# Side-chain substitutions in a minibinder against a Rhizobiaceae lipoprotein

This site on a Rhizobiaceae lipoprotein poses a problem of mixed chemistry. Acidic and basic side chains lie close together on a helical surface, beside strands and loops bearing aromatic rings, so a binder must accommodate both charges while covering nonpolar patches.

Target sequence: MLKLRSGAVSALVGCLALAACSSWSLTEPPAPPAYDVRSATVVADQAVPPVPPTLLSAINDHVNAAIAVTTRDTPLPKVALTIRVTDLRKGRSFNHDRNSAKINVDAASVDNGAVLAIASFDIVNYTQDPTAANDLMAEDVAARIRSIFVLKAPPLVN

Starting binder, two helices joined by a loop: MTELERILSRLNAIHYAITRANADGAFGNAPAGDRLKDRVTALEDEVDEEVTRQLRERRRRQQ

Here is the predicted structure of the unmutated complex.
Amino acid sequence: MLKLRSGAVSALVGCLALAACSSWSLTEPPAPPAYDVRSATVVADQAVPPVPPTLLSAINDHVNAAIAVTTRDTPLPKVALTIRVTDLRKGRSFNHDRNSAKINVDAASVDNGAVLAIASFDIVNYTQDPTAANDLMAEDVAARIRSIFVLKAPPLVN
Amino acid sequence: MTELERILSRLNAIHYAITRANADGAFGNAPAGDRLKDRVTALEDEVDEEVTRQLRERRRRQQ
Repeated sequence: MLKLRSGAVSALVGCLALAACSSWSLTEPPAPPAYDVRSATVVADQAVPPVPPTLLSAINDHVNAAIAVTTRDTPLPKVALTIRVTDLRKGRSFNHDRNSAKINVDAASVDNGAVLAIASFDIVNYTQDPTAANDLMAEDVAARIRSIFVLKAPPLVN
Repeated sequence: MTELERILSRLNAIHYAITRANADGAFGNAPAGDRLKDRVTALEDEVDEEVTRQLRERRRRQQ
């Protein structure tokens, strides 16, 4: 292995140290928004098993509610989000229901369709009730998208 | 075995509470809420793996 560059290795360690220090803080300053999110569409892969339509609609409703209450005070690139739910897995442990999915988000320019940003994350919960599991997943997806795209939380709705 | 299952159940309740708080905007810094959720998920996964390991071991000893 002759690709051992001491300078590059040191830079990587330094970056990891800074990230580790940052990850301990619960009061990070909010990042400024990079985009003006105009809409979101939720899709699922066609693989097995099918994603429940109620999960897709719940994600759609939560994300678009956040979009609706968010305003930008400066001009930013306008984007439409495509939120893809993949690898949905429901309860497979003994005596436990672990539910998970992979979420991929493309932010495409409203003007020309070019993908300007890509994000991905996993969501996980442990719940036995499939309806509660889907609701919790949808809330988690919406929260992470609000974090990534700097959207406001909509008013509390019970 | 039962105690680990009780621990997992309590972690699930904390996970739910964190998710609800994050959805309600209680964390002014939303990445902080996401990180807390990830940490409780990691604890849940660790306990669930141990429960699975113990169940698997018990079945082997009973054969």

Structures and changes in binding are a computational model's predictions, not experimental observations. Each step makes substitutions in the current lead, the best binder design so far.

## R20K + D38W

Binder R20, in helix 1, forms a salt bridge with target E139, and D38, in helix 2, forms one with target R144. Upon substitution, the complex is predicted to form less readily, and the starting design is kept. No reliable pose emerges; disturbing either ion pair could be responsible.

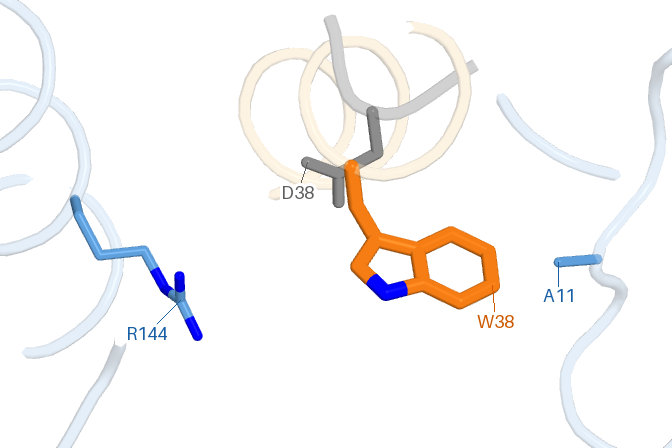
D38W, with the old side chain gray, the new one orange, and target A11 and R144 blue. Throughout, dashed lines are the polar contacts of just the one model drawn; only those that persist from model to model count as bonds in the text.

## R35S + D45W

In helix 2, R35 pairs with target E28 and hydrogen-bonds to the S25 backbone, while D45 engages target R98 and Y126. In the variant, predicted binding is weaker than in the current lead. Its placement is uncertain, plausibly because both salt bridges are removed.

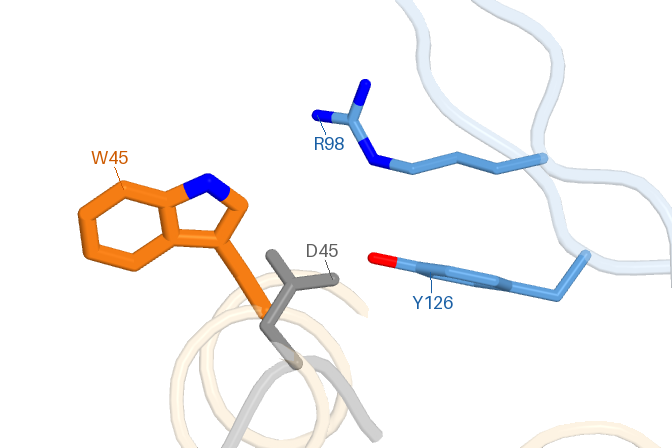
D45W beside target R98 and Y126.

## A30H

A30, in the binder's loop, only grazes target S147. The prediction for histidine: essentially no change in binding. A new hydrogen bond to the target E28 backbone may be offset by losses elsewhere, including binder R35's salt bridge.

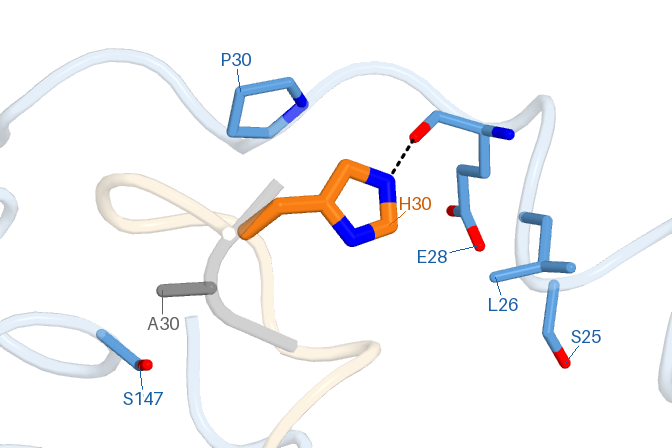
A30H with target S25, L26, E28, P30 and S147.

## L55M

L55, late in helix 2, rests against target F94. Set against the current lead, the variant is predicted to bind about the same. Methionine hardly meets the ring, suggesting that close packing here contributes little.

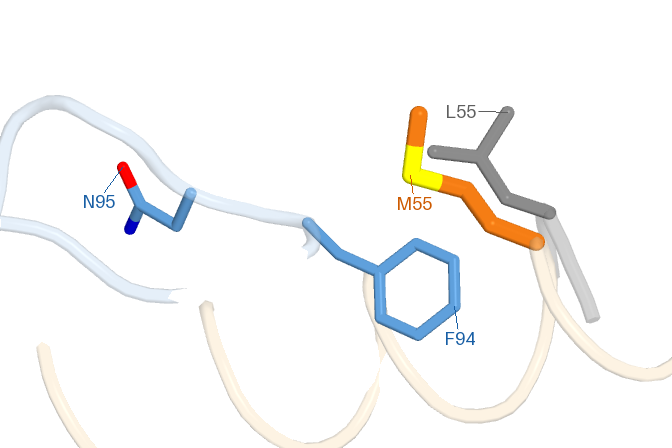
L55M near target F94 and N95.

## N12Y + A30S

N12, in helix 1, lies against target Y126 and hydrogen-bonds to its backbone; loop residue A30 skims target S147. Given both substitutions, predicted binding rises sharply, and the variant becomes the current lead. Y12 hydrogen-bonds to target S93 and contacts H96 and Y126, while S30 bonds to the target E28 backbone. Longer reach across the strands and a loop anchor may both help, but their contributions cannot be separated.

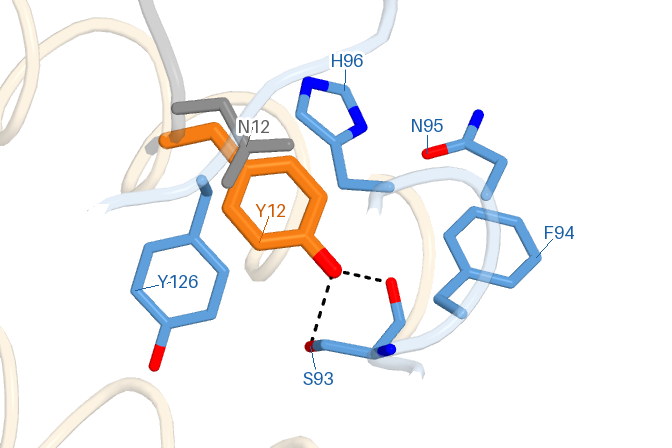
N12Y among target S93, F94, N95, H96 and Y126.

## Y12Q + A23D

Y12 spans target S93, H96 and Y126. A23, also in helix 1, touches target E139 and bonds through its backbone to target R146. Upon substitution, the complex is expected to form far less readily. Without a dependable pose the cause is unclear, though a carboxylate beside E139 would probably be repelled.

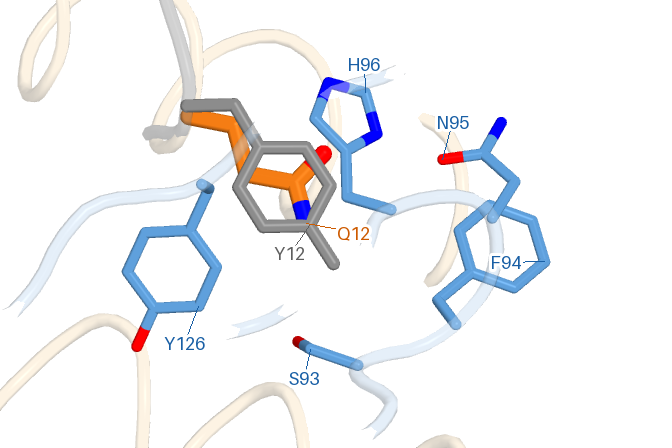
Y12Q laid onto the earlier design's pose, with target S93, F94, N95, H96 and Y126.

## E44I

E44, in helix 2, lies against target Y126. In the E44I variant, modelled binding is stronger than in the current lead, and the substitution is carried forward. Isoleucine meets the same residue, and its hydrocarbon side chain probably suits the aromatic ring better than a carboxylate, which is costly to shield from water.

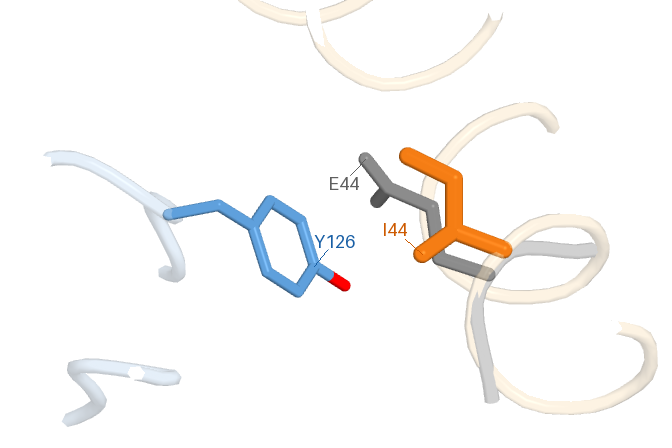
E44I beside target Y126.

## G25E + D38E

Loop residue G25 lightly brushes target R146 and A153, and D38 pairs with target R144. The computed result: a far worse binder. E25 contacts target A153 and E38 keeps the salt bridge, so these contacts do not explain the drop. Binder N29 loses a hydrogen bond to the target R146 backbone, which may indicate a disturbed loop.

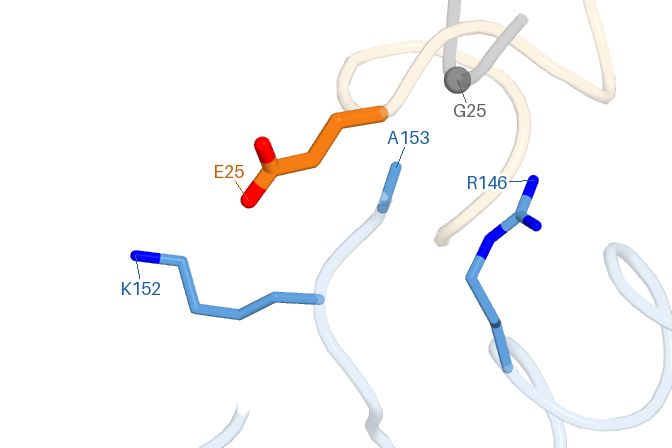
G25E with target R146, K152 and A153.

## H15K + T19P

In helix 1, H15 contacts target Y126, and T19 sits against target L136 and D140. Compared with the current lead, the variant is predicted to bind much more weakly. It has no well-defined pose. Proline lacks a backbone amide hydrogen and probably distorts the helix, although lysine may also contribute.

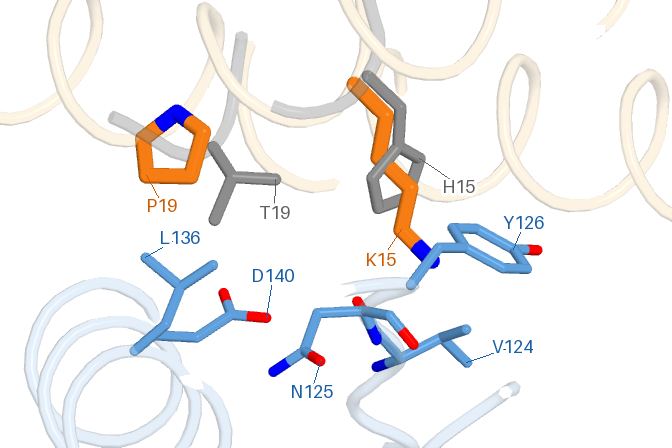
H15K + T19P laid onto the earlier design's pose, with target V124, N125, Y126, L136 and D140.

## E5M + D38E

E5, early in helix 1, touches target F94, while D38 pairs with target R144. Given these substitutions, predicted binding drops steeply. The contacts cannot be assigned reliably. D38E now appears in two unfavorable pairs, suggesting that side-chain length matters there, though neither isolates it.

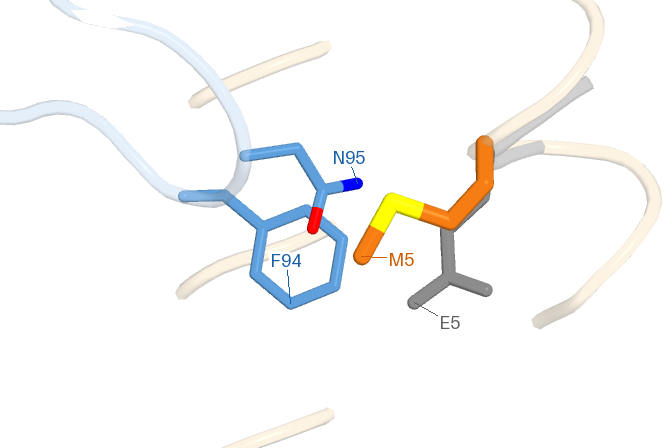
E5M laid onto the earlier design's pose, near target F94 and N95.

## H15V

Binder H15 leans on target Y126. Upon H15V, the complex is predicted to form about as readily, and the lead is unchanged. Valine preserves the contact, so the imidazole ring appears dispensable.

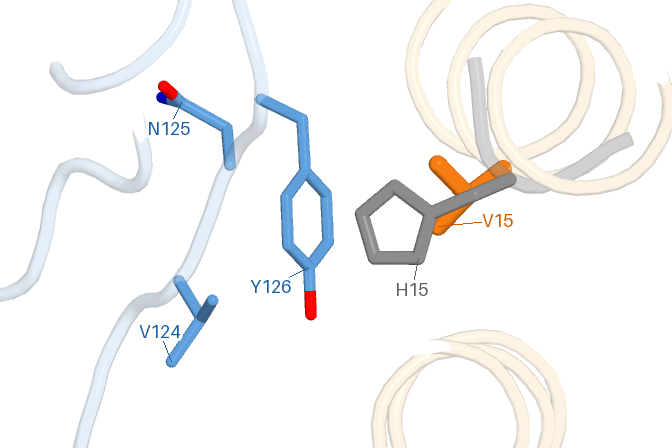
H15V with target V124, N125 and Y126.

## T19I + D34T

T19 contacts target L136 and D140; D34, in helix 2, lies against target R144 and hydrogen-bonds to S147. In the variant, computed binding is far weaker than in the current lead. No trustworthy pose results. Isoleucine might crowd target D140, or threonine might destabilize the start of helix 2.

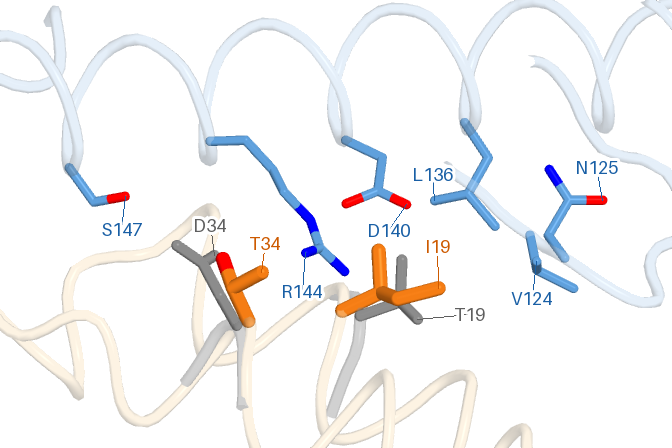
T19I + D34T laid onto the earlier design's pose, with target V124, N125, L136, D140, R144 and S147.

## Y12E

Binder Y12 hydrogen-bonds to target S93 and contacts H96 and Y126. The prediction for glutamate: no appreciable change in binding, so tyrosine stays. E12 still touches both target rings and hydrogen-bonds to H96, suggesting that reach and a polar tip matter more than aromaticity.

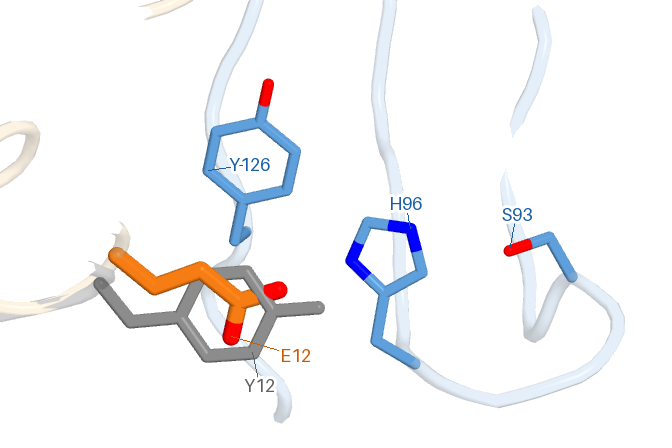
Y12E with target S93, H96 and Y126.

## R20E

Binder R20 forms a salt bridge with target E139. Relative to the current lead, the variant is expected to bind far more weakly. Its pose is unresolved, but the charge reversal probably turns attraction into repulsion, in a region where binder D24 already lies near target E139.

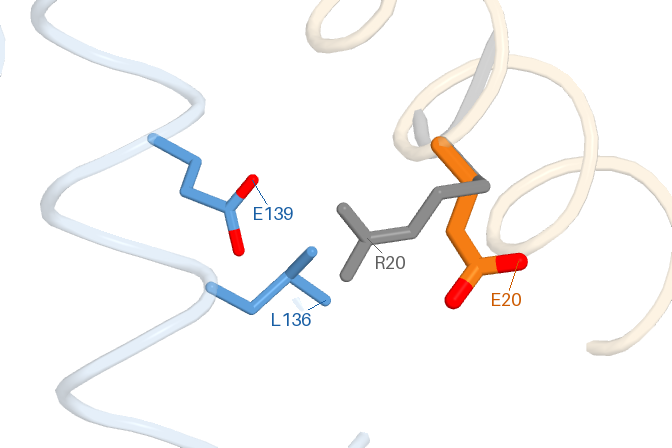
R20E laid onto the earlier design's pose, with target L136 and E139.

## G25I

Binder G25 makes only glancing contact with target R146 and A153. Given G25I, predicted binding stays level, and glycine is retained. Isoleucine settles against target A153 while some helix 1 contacts lapse. Bulk at this position therefore seems an unlikely explanation for the G25E + D38E result.

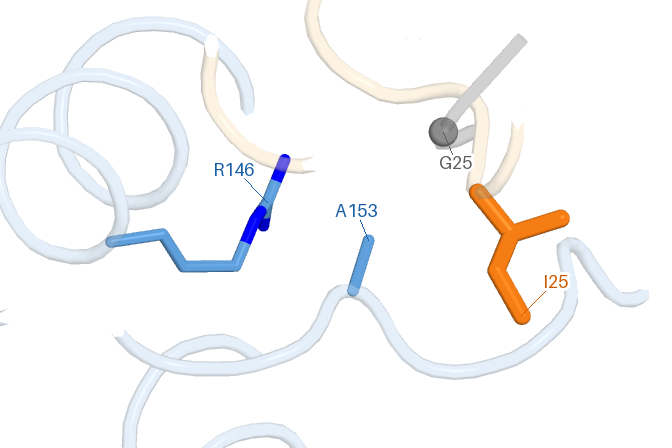
G25I beside target R146 and A153.

## D48S

D48, in helix 2, hydrogen-bonds to the target F94 backbone. Upon D48S, the modelled complex forms about as readily, and the lead stands. Serine only grazes target N95, implying that the original bond adds little.

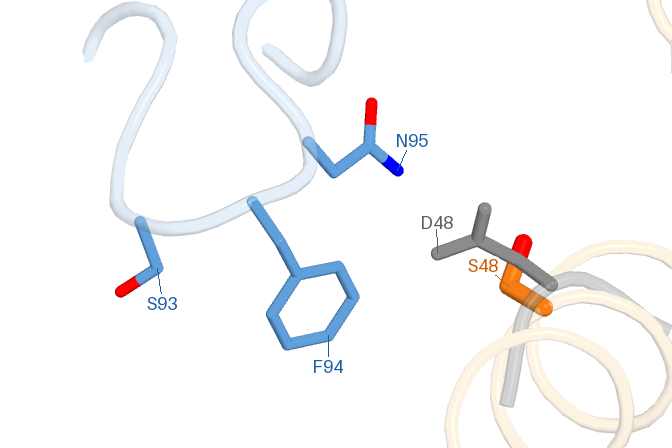
D48S with target S93, F94 and N95.

## D34F

Binder D34 contacts target R144 and hydrogen-bonds to S147. In the D34F variant, predicted binding is stronger than in the current lead, which it replaces. The ring lies across target A143, R144 and S147, and binder K37 gains a hydrogen bond to target N125. Broader packing and the removal of an acid near target D140 probably outweigh the lost hydrogen bond.

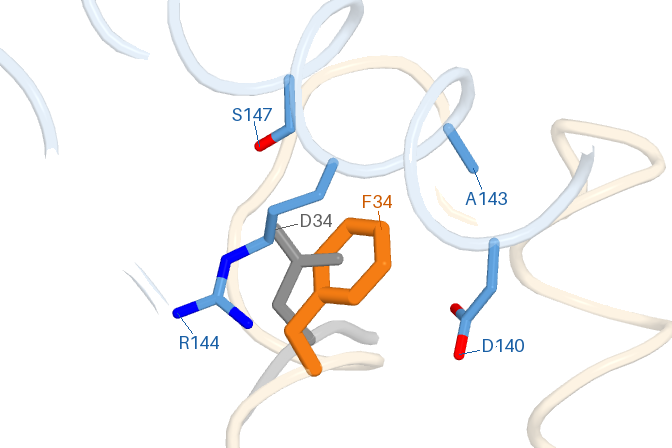
D34F with target D140, A143, R144 and S147.

## N12Y + A30S + D34F + E44I

The best design of the series carries these four substitutions and is predicted to bind far better than the start, with a confidently modelled interface.

Final sequence: MTELERILSRLYAIHYAITRANADGAFGNSPAGFRLKDRVTALIDEVDEEVTRQLRERRRRQQ

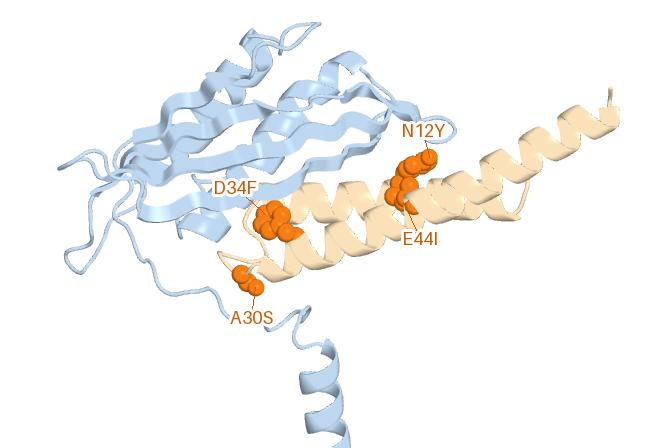
The final complex, with the target pale blue, the binder pale orange and the substituted side chains as orange spheres.

The predictions favor nonpolar packing from helix 2, with phenylalanine at binder position 34 over target A143, R144 and S147, and isoleucine at 44 against target Y126. Binder position 12 suits a long, hydrogen-bonding side chain that reaches target H96 and Y126, either tyrosine or glutamate. Serine at 30 bonds to the target backbone, although its separate value is unknown.

Among the charges, the clearest preference is for arginine at binder position 20, opposite target E139. Binder R35, K37 and D45 also pair with target E28, D140 and R98, respectively, but none is tested alone. Binder positions 15, 25, 48 and 55 each tolerate the single substitution tried.

The predictions argue against an acid at binder position 20. On the weaker evidence of paired substitutions, they also disfavor an acid at 23, proline or isoleucine at 19, and replacement of D38, even by glutamate.